# Nanobody variants against the FLI1 PNT domain

The starting design was a nanobody (VHH) modelled against a largely helical face of the PNT domain of human Friend leukemia integration 1 transcription factor (FLI1). All structures and binding effects described here were computed, not measured.

Target sequence: PPPPNMTTNERRVIVPADPTLWTQEHVRQWLEWAIKEYSLMEIDTSFFQNMDGKELCKMNKEDFLRATTLYNTEVLLSHLSYLRESS

Starting nanobody: EVQVVESGGGLVQPGGSLRLSCAASGFTSSFSSYFVGWYRQAPGNQHERVAIILTNGVTNYPDSVKGRFTISRDNAKNTGYLQMNSLKSEDTAVYYCATLRFKSALRGVYYWGQGTQVTVSS

This is the structural model for those sequences.
């Protein structure tokens, strides 16, 4: 049979739709989820440890590349771009 | 509704090559806005991602296939491809194509095909 489809997140945690409004805890939860969902290896999570959504959304590609690889950066930026455009 | 159909599987000797195709249709938005991934499952094992290509063409592979498998996409044809070279018996599995887009902060959406069998055996 086919692999599991979309994420089965239990929805126990609600984060704001607009990532510029995320607290530090929301950023941590999003990053943890994204790492598992997209199998993102080689991320320096300590880089994001005290960052809120306002700071996160100011980061550009070069900023992300200081914490992780090109592949991971492109996934994370694509996700944030999607969220900002849809909120 | 989005549909994904794999083709190109078959029986091949070790060292051989196969090219898999992933035909997608039914998108409400453009195929070009989706990531495309290839996954495989051998009997008794969990699914393993073997390739992914992002909307901007960036790719990623696990070490087990890096250098032997190449993912590509043709957005004009709504099709993804997996070129598999230097095949080994360990590559024997059902191969699935998936398309992926974001849904929300903590949710993605995957559309899977039914799979195509690849068997590497002398």
């Amino acid at each position: 049979p086919p692999p599991p489809n979309m994420t089965t997140n239990e929805r126990r945690v609600i984060v704001p739709a607009d990532p510029t409004l995320w607290t530090q805890e929301h950023v941590r939860q999003w990053l943890e989820w994204a790492i598992k969902e997209y199998s993102l290896m080689e991320i320096d999570t300590s880089f994001f440890q005290n960052m809120d959504g306002k700071e996160l959304c100011k980061m550009n590609k070069e900023d992300f590349l200081r914490a992780t690889t090109l592949y991971n950066t492109e996934v994370l930026l694509s996700h944030l771009s999607y969220l900002r455009e849809s909120s | 509704e989005v549909q994904v159909v794999e083709s190109g599987g078959g029986l091949v000797q070790p060292g051989g090559s196969l090219r898999l195709s992933c035909a997608a249709s039914g998108f409400t938005s453009s195929f070009s806005s989706y990531f495309v991934g290839w996954y495989r499952q051998a009997p008794g094992n969990q699914h393993e991602r073997v390739a992914i290509i992002l909307t901007n063409g960036v790719t990623n592979y696990p070490d087990s296939v890096k250098g032997r498998f190449t993912i590509s996409r043709d957005n004009a044809k709504n099709t993804g491809y997996l070129q598999m070279n230097s095949l080994k018996s360990e590559d024997t599995a059902v191969y699935y194509c998936a398309t992926l887009r974001f849904k929300s902060a903590l949710r993605g959406v995957y559309y899977w095909g039914q799979g195509t069998q690849v068997t590497v055996s002398s």

Numbering is sequential along each chain, not an antibody scheme, and residues are the nanobody's unless marked as the target's.

In CDR2, Ile52, Leu54, Val58 and Asn60 gathered around target Tyr71, which also hydrogen-bonded to framework Arg49. CDR3 laid Phe102 against target Tyr38, Ser78, His79 and Tyr82, and Leu106 against target Val15, Trp30 and Trp33, while Tyr110 hydrogen-bonded to target Glu37. Framework His47, Tyr96 and Trp112 met the target's proline-rich N-terminus. Each mutant was compared with its parent, the best design up to that point.

## CDR3 along the target's aromatic residues

Phe102Met put a flexible chain in place of the ring lying against target Tyr38, Ser78, His79 and Tyr82. Predicted binding was essentially unchanged, and the parent stayed. In a shifted pose, methionine touched target Trp33, His79 and Tyr82, suggesting that another sizeable hydrophobic residue could serve here.

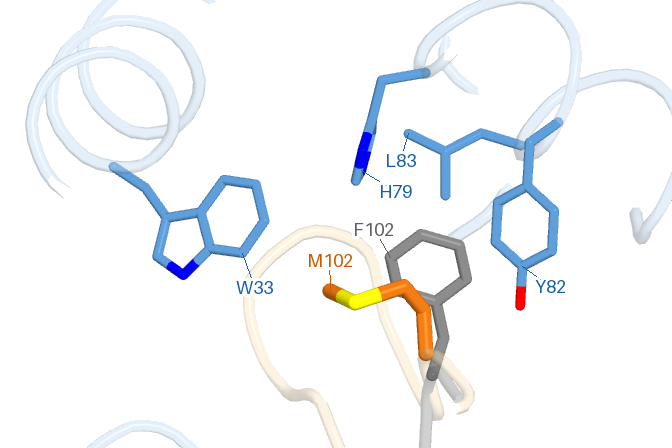
Phe102Met (old side chain gray, new orange) with target Trp33, His79, Tyr82 and Leu83 (blue), the old binder laid onto the new pose. These views use one predicted model apiece and draw its polar contacts as dashes; the text follows the consensus of the predictions, so the two can differ.

Asn56Ser/Ala105Gly/Arg107Ser/Gly108Ser altered CDR2 and CDR3 together. Asn56 had hydrogen-bonded to target Glu74, Ala105 had rested on target Trp22 and Leu83, Arg107 had sat near target Arg11, and Gly108 had grazed target Trp33 and Glu37. The mutant was predicted to improve binding and became the parent. Ser108 hydrogen-bonded to target Tyr38 and Leu106 reached target Val13, while the other new residues made little contact. The new bond and relief of repulsion between the arginines may both have helped, but no swap was isolated.

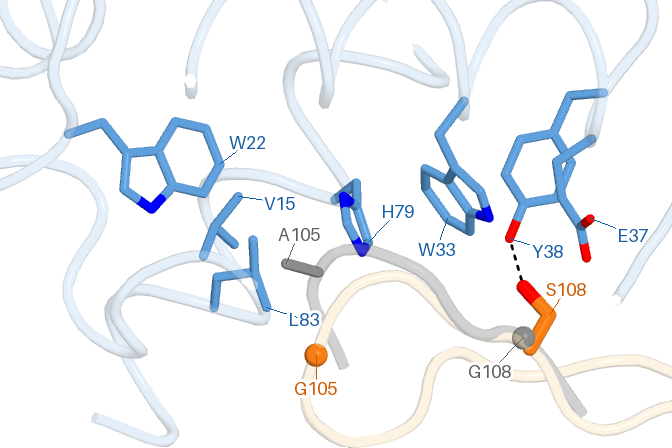
Ala105Gly and Gly108Ser with target Trp22, Trp33, Glu37, Tyr38, His79 and Leu83.

Ser104Pro constrained the CDR3 backbone where serine had only brushed target Tyr82. It made no clear difference to predicted binding and was not kept. Proline skimmed target Arg12 and Tyr82, consistent with a peripheral position.

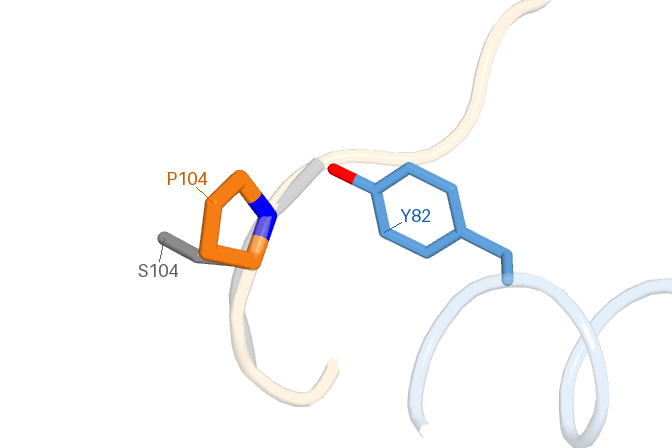
Ser104Pro beside target Tyr82.

## CDR2 beside target Tyr71

Val58Glu introduced a negative charge where valine lay against target Leu70, Tyr71 and Glu74. Predicted binding held level, so the parent remained. Glutamate touched the same residues, perhaps using its methylene groups while keeping its charge away from target Glu74.

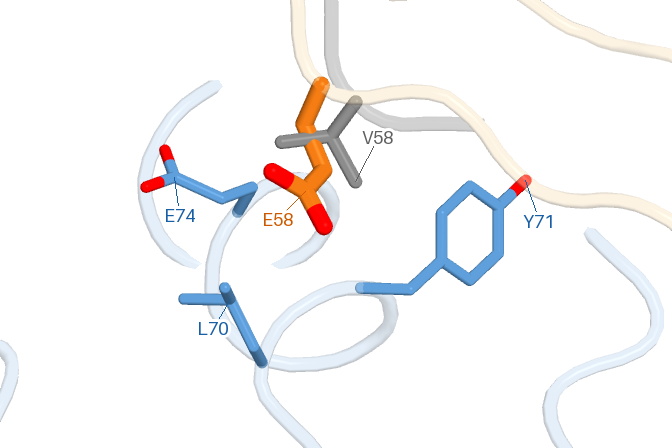
Val58Glu with target Leu70, Tyr71 and Glu74.

Val58Ala instead shortened the side chain covering that patch. This swap was also neutral for predicted binding and was set aside. Alanine retained only a faint contact with target Glu74, so valine's packing seemed dispensable, although new CDR3 contacts with target Thr8 and Trp22 may have compensated.

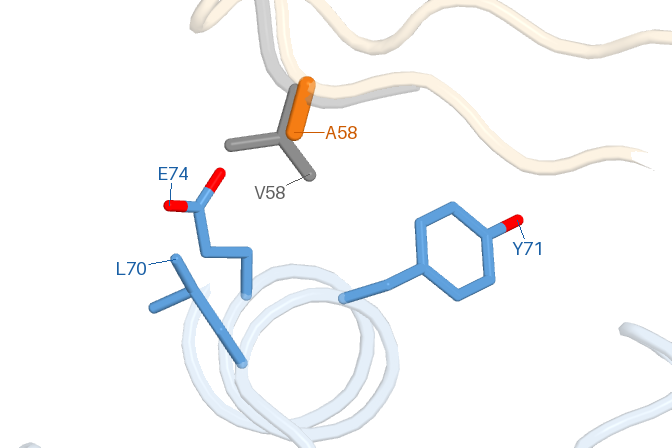
Val58Ala with target Leu70, Tyr71 and Glu74.

## The loops around target Trp33, Glu37 and Tyr38

Ser108Arg replaced the small hydrogen-bond partner of target Tyr38 with a long cation. It was predicted to impair binding severely. Arginine formed a salt bridge with target Glu37, but Leu100 and Arg49 lost contacts with target Tyr38, and Tyr110 lost a hydrogen bond to target Glu37. Accommodating its bulk probably cost more than the charge pair returned.

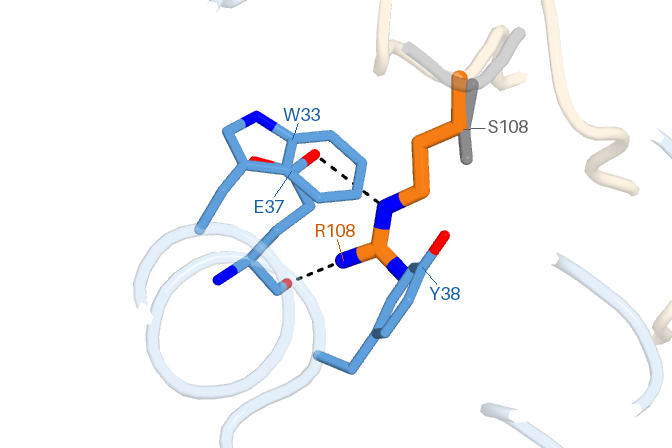
Ser108Arg with target Trp33, Glu37 and Tyr38.

Leu100Trp/Lys103Val/Ser104Ile/Ser108Lys changed Leu100 and Ser108, which engaged target Tyr38, along with two residues at the fringe of target Tyr82. Predicted binding fell sharply, and the nanobody could not be placed reliably. Crowding around target Tyr38 was a plausible cause, since Lys108 resembled the earlier arginine, but the swaps could not be separated.

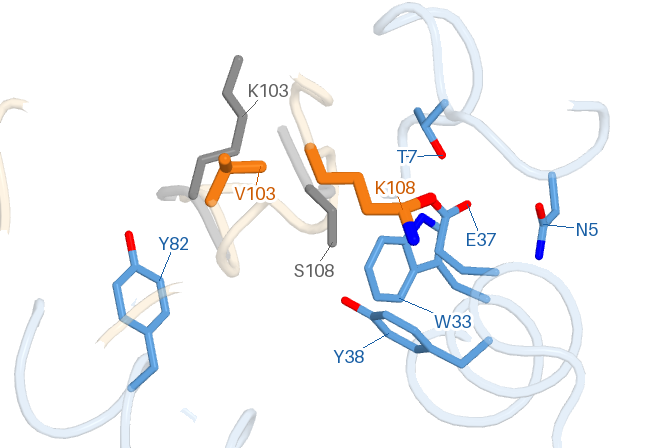
Ser108Lys and Lys103Val with target Trp33, Glu37, Tyr38 and Tyr82.

Leu54Ile/Asn60Leu/Leu106Tyr/Tyr110Arg spanned the interface. Leu54 and Asn60 had flanked target Tyr71, Leu106 had nestled among target Val13, Val15, Trp30 and Trp33, and Tyr110 had bonded to target Glu37. Together the swaps were predicted to impair binding greatly, and the parent stood. No dependable structure emerged to show which of these patches mattered most.

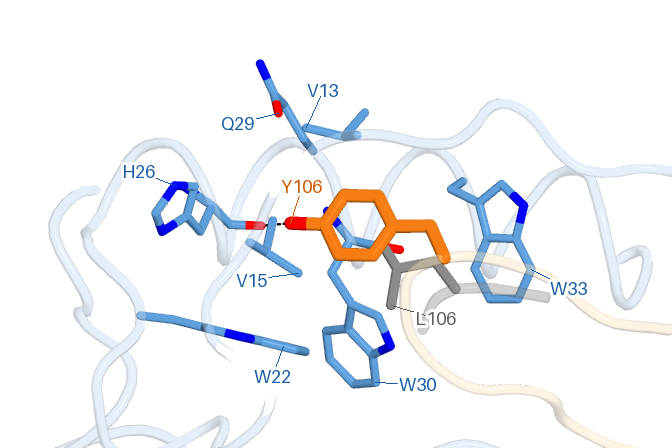
Leu106Tyr with target Val13, Val15, Trp30 and Trp33.

## CDR3 beside target Tyr82

Lys103Phe exchanged a charged side chain that scarcely reached target Tyr82 for an aromatic one. A slight improvement in binding was predicted, and the swap was carried forward. The ring made little contact either, but the backbones of Phe102 and Gly105 gained hydrogen bonds to target Tyr82 and His79, respectively. The benefit may therefore have come from how the loop settled.

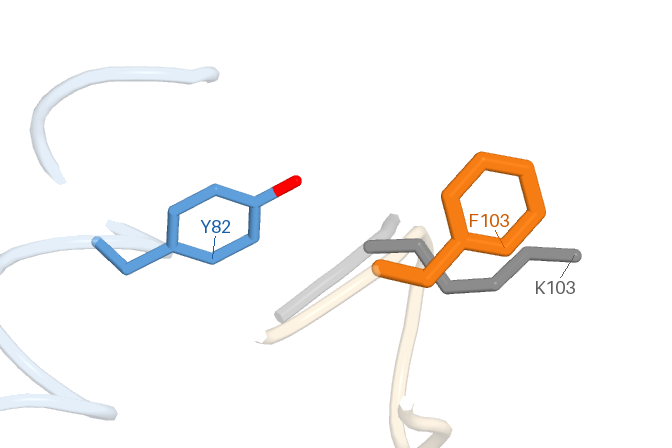
Lys103Phe beside target Tyr82.

Ser104Pro was then made next to Phe103, with the serine still just grazing target Tyr82. Here it was predicted to impair binding slightly and was dropped. Proline again lay at the edge of target Arg12 and Tyr82, while framework contacts with the target's N-terminus rearranged. The local contacts did not explain the difference.

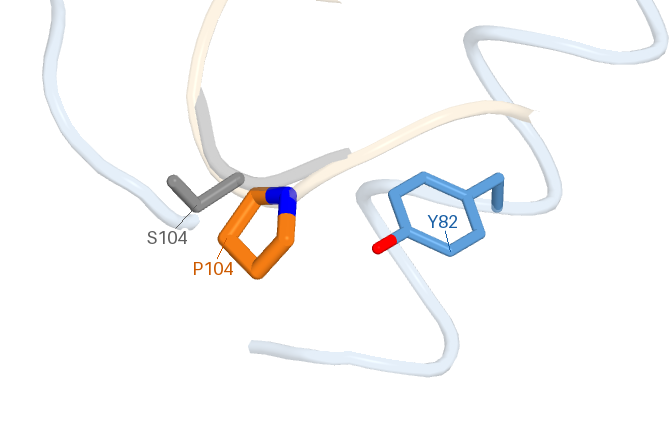
Ser104Pro with target Tyr82.

## The helical face around target Tyr38

Ser108Tyr moved the hydroxyl that bonded to target Tyr38 onto a large ring. The prediction was a steep loss of binding. The pose shifted, with Tyr108 lying against target Arg11 and Trp33, and Arg49 losing its bond to target Tyr71. The ring apparently could not fit where serine had.

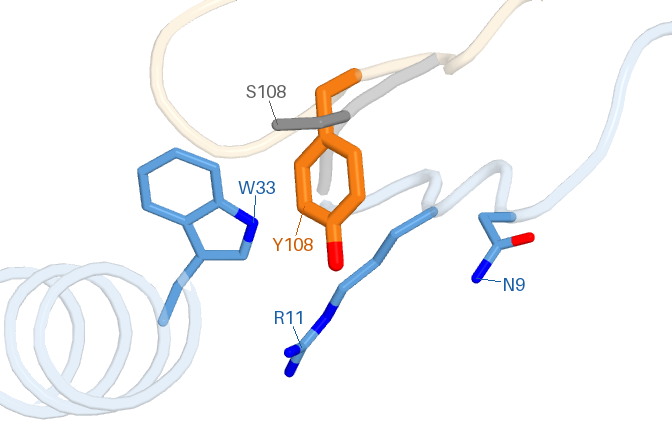
Ser108Tyr with target Asn9, Arg11 and Trp33, the old binder laid onto the new pose.

Val58Ile/Arg101Glu/Phe102Pro/Ser108Gly came next. Val58 had touched target Leu70, Tyr71 and Glu74, Arg101 had brushed target Tyr38 and Tyr82, Phe102 had pressed against both, and Ser108 had bonded to target Tyr38. This mutant was predicted to impair binding heavily and gave no trustworthy pose. Proline may have distorted CDR3, though any of the swaps could have contributed.

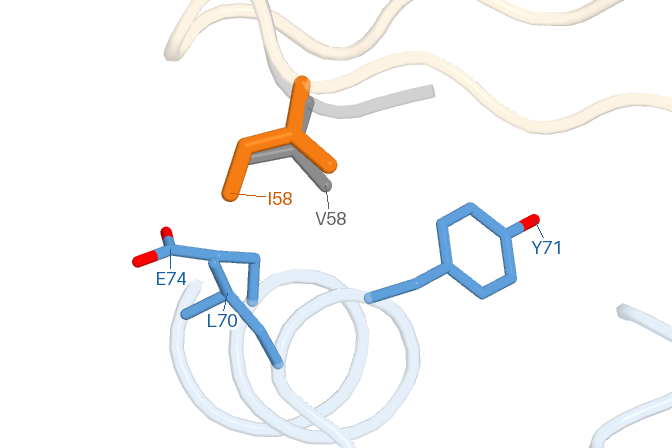
Val58Ile with target Leu70, Tyr71 and Glu74.

Arg101Glu alone reversed the charge of a residue in only light contact with target Tyr38 and Tyr82. That was enough to impair predicted binding severely, again leaving the pose uncertain. Such light contacts did not explain the loss. Arginine may have supported the loop's shape, or glutamate may have been repelled by the target's acidic residues.

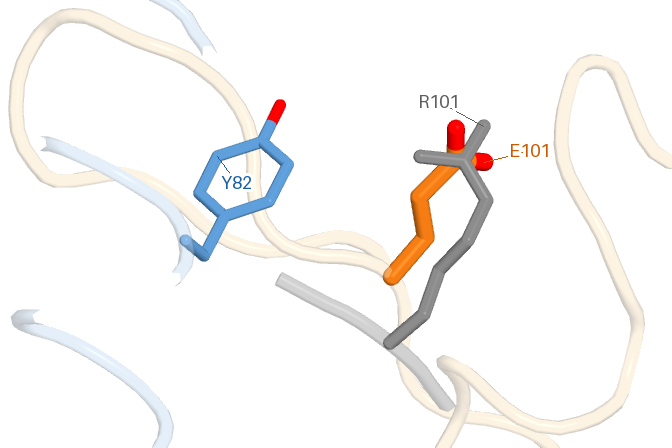
Arg101Glu beside target Tyr82.

Ser108Arg was repeated in the Phe103 parent, where serine still bonded to target Tyr38. Once more it was predicted to impair binding strongly. No reliable complex was obtained, but the result fitted a shortage of room at this position.

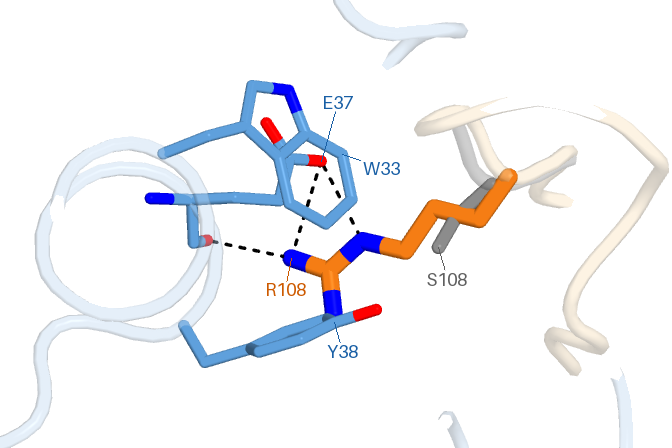
Ser108Arg near target Trp33, Glu37 and Tyr38.

Ser108Thr added only a methyl group to that partner of target Tyr38. Computed binding stayed about the same, and serine was retained. Threonine touched and hydrogen-bonded to target Glu37 and Tyr38, suggesting that a short side chain with a hydroxyl suited the site.

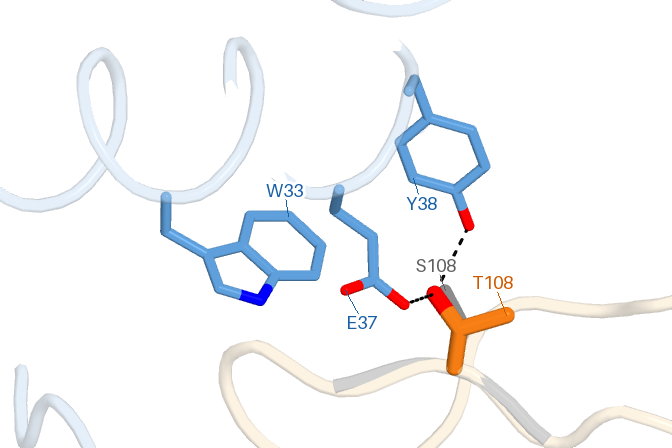
Ser108Thr with target Trp33, Glu37 and Tyr38.

## The middle of CDR3

Leu106Phe enlarged the residue seated among target Val13, Val15, Trp30 and Trp33. It was predicted to impair binding, so leucine stayed. Phenylalanine kept those contacts and added target Trp22 and Gln29, but Phe35 and Leu100 came away from target Tyr38. The ring may have gained local packing by unseating the neighbouring interface.

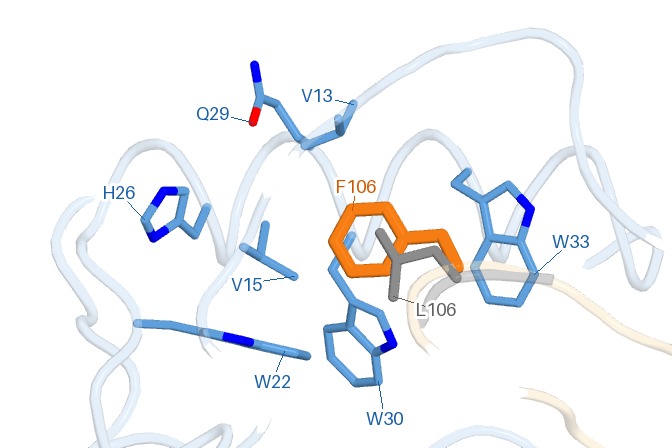
Leu106Phe with target Val13, Val15, Trp22, Gln29, Trp30 and Trp33.

Phe103Gly removed a ring that only skimmed target Tyr82. The swap was predicted to improve binding slightly, making this mutant the parent. Glycine made similarly little contact, and Tyr96 let go of target Pro1, so the contacts offered no clear reason. Extra backbone freedom may have eased the loop's turn.

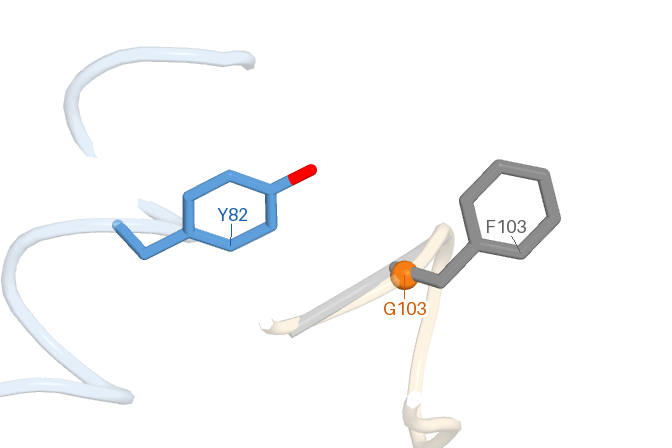
Phe103Gly beside target Tyr82.

Ser108Leu placed a nonpolar branch where serine now hydrogen-bonded to both target Glu37 and Tyr38. Binding was predicted to weaken. Leucine touched both residues without bonding to them, and Phe35, Leu100 and Phe102 all lost their packing against target Tyr38. Added bulk and the missing hydroxyl probably both counted.

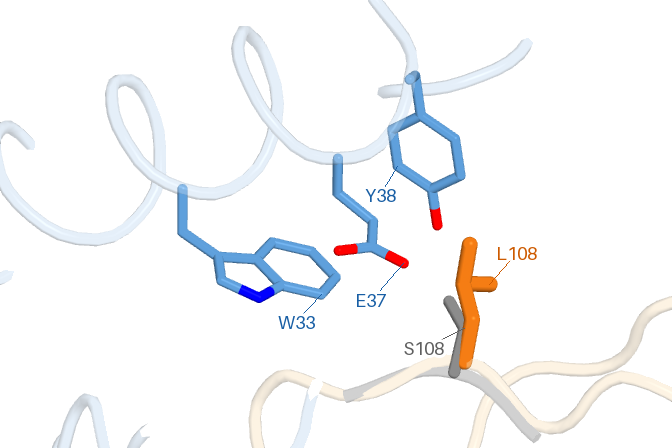
Ser108Leu with target Trp33, Glu37 and Tyr38.

Ser108Thr was revisited in the Gly103 parent, at the same contact with target Glu37 and Tyr38. Predicted binding hardly moved, and the parent was kept. Threonine preserved the hydrogen bonds to both, again suggesting room for a methyl group.

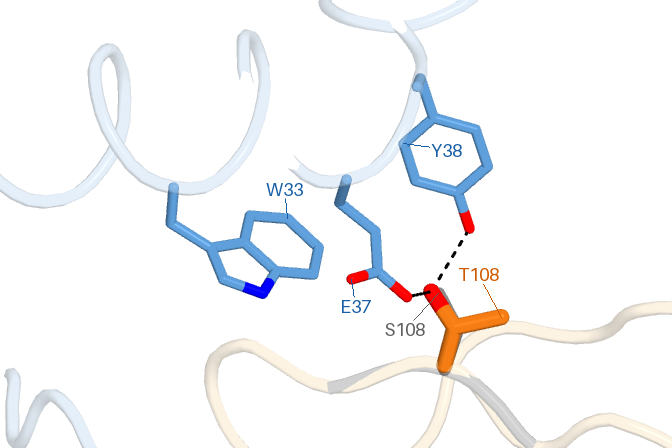
Ser108Thr near target Trp33, Glu37 and Tyr38.

## The whole interface

The best design carried Asn56Ser/Lys103Gly/Ala105Gly/Arg107Ser/Gly108Ser. It was predicted to bind far better than the start, and its interface was modelled with confidence.

Final nanobody: EVQVVESGGGLVQPGGSLRLSCAASGFTSSFSSYFVGWYRQAPGNQHERVAIILTSGVTNYPDSVKGRFTISRDNAKNTGYLQMNSLKSEDTAVYYCATLRFGSGLSSVYYWGQGTQVTVSS

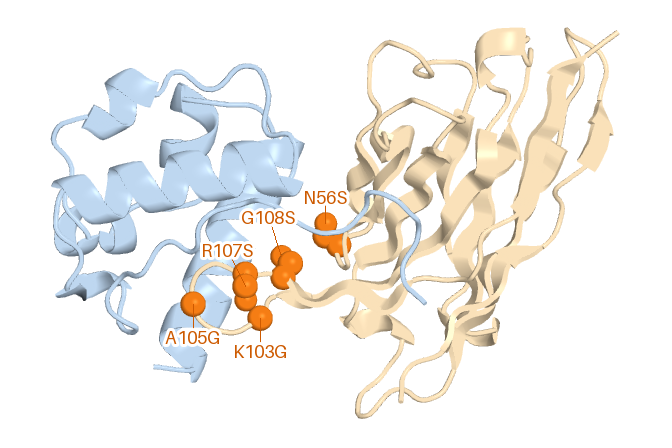
The final complex, with the target pale blue, the nanobody pale orange and side chains differing from the start as orange spheres.

The predictions favored a CDR3 with hydrophobic anchors separated by small residues. Position 102 took phenylalanine or methionine against target His79 and Tyr82, while position 106 preferred leucine to phenylalanine beside target Trp30 and Trp33. Position 108 suited serine or threonine, bonding to target Glu37 and Tyr38. Glycine was slightly favored at 103, whereas Ser56, Gly105 and Ser107 were supported only as part of a group.

Around these, Phe35 and Leu100 covered target Tyr38, Tyr110 held target Glu37, and Arg49 and CDR2 enclosed target Tyr71. Of these supporting sites only position 58 was varied alone, and it tolerated alanine and glutamate. The predictions argued against large side chains at 108, glutamate at 101 and, mildly, proline at 104 beside Phe103. An added salt bridge or broader packing did not improve predicted binding when several contacts around target Tyr38 were lost with it.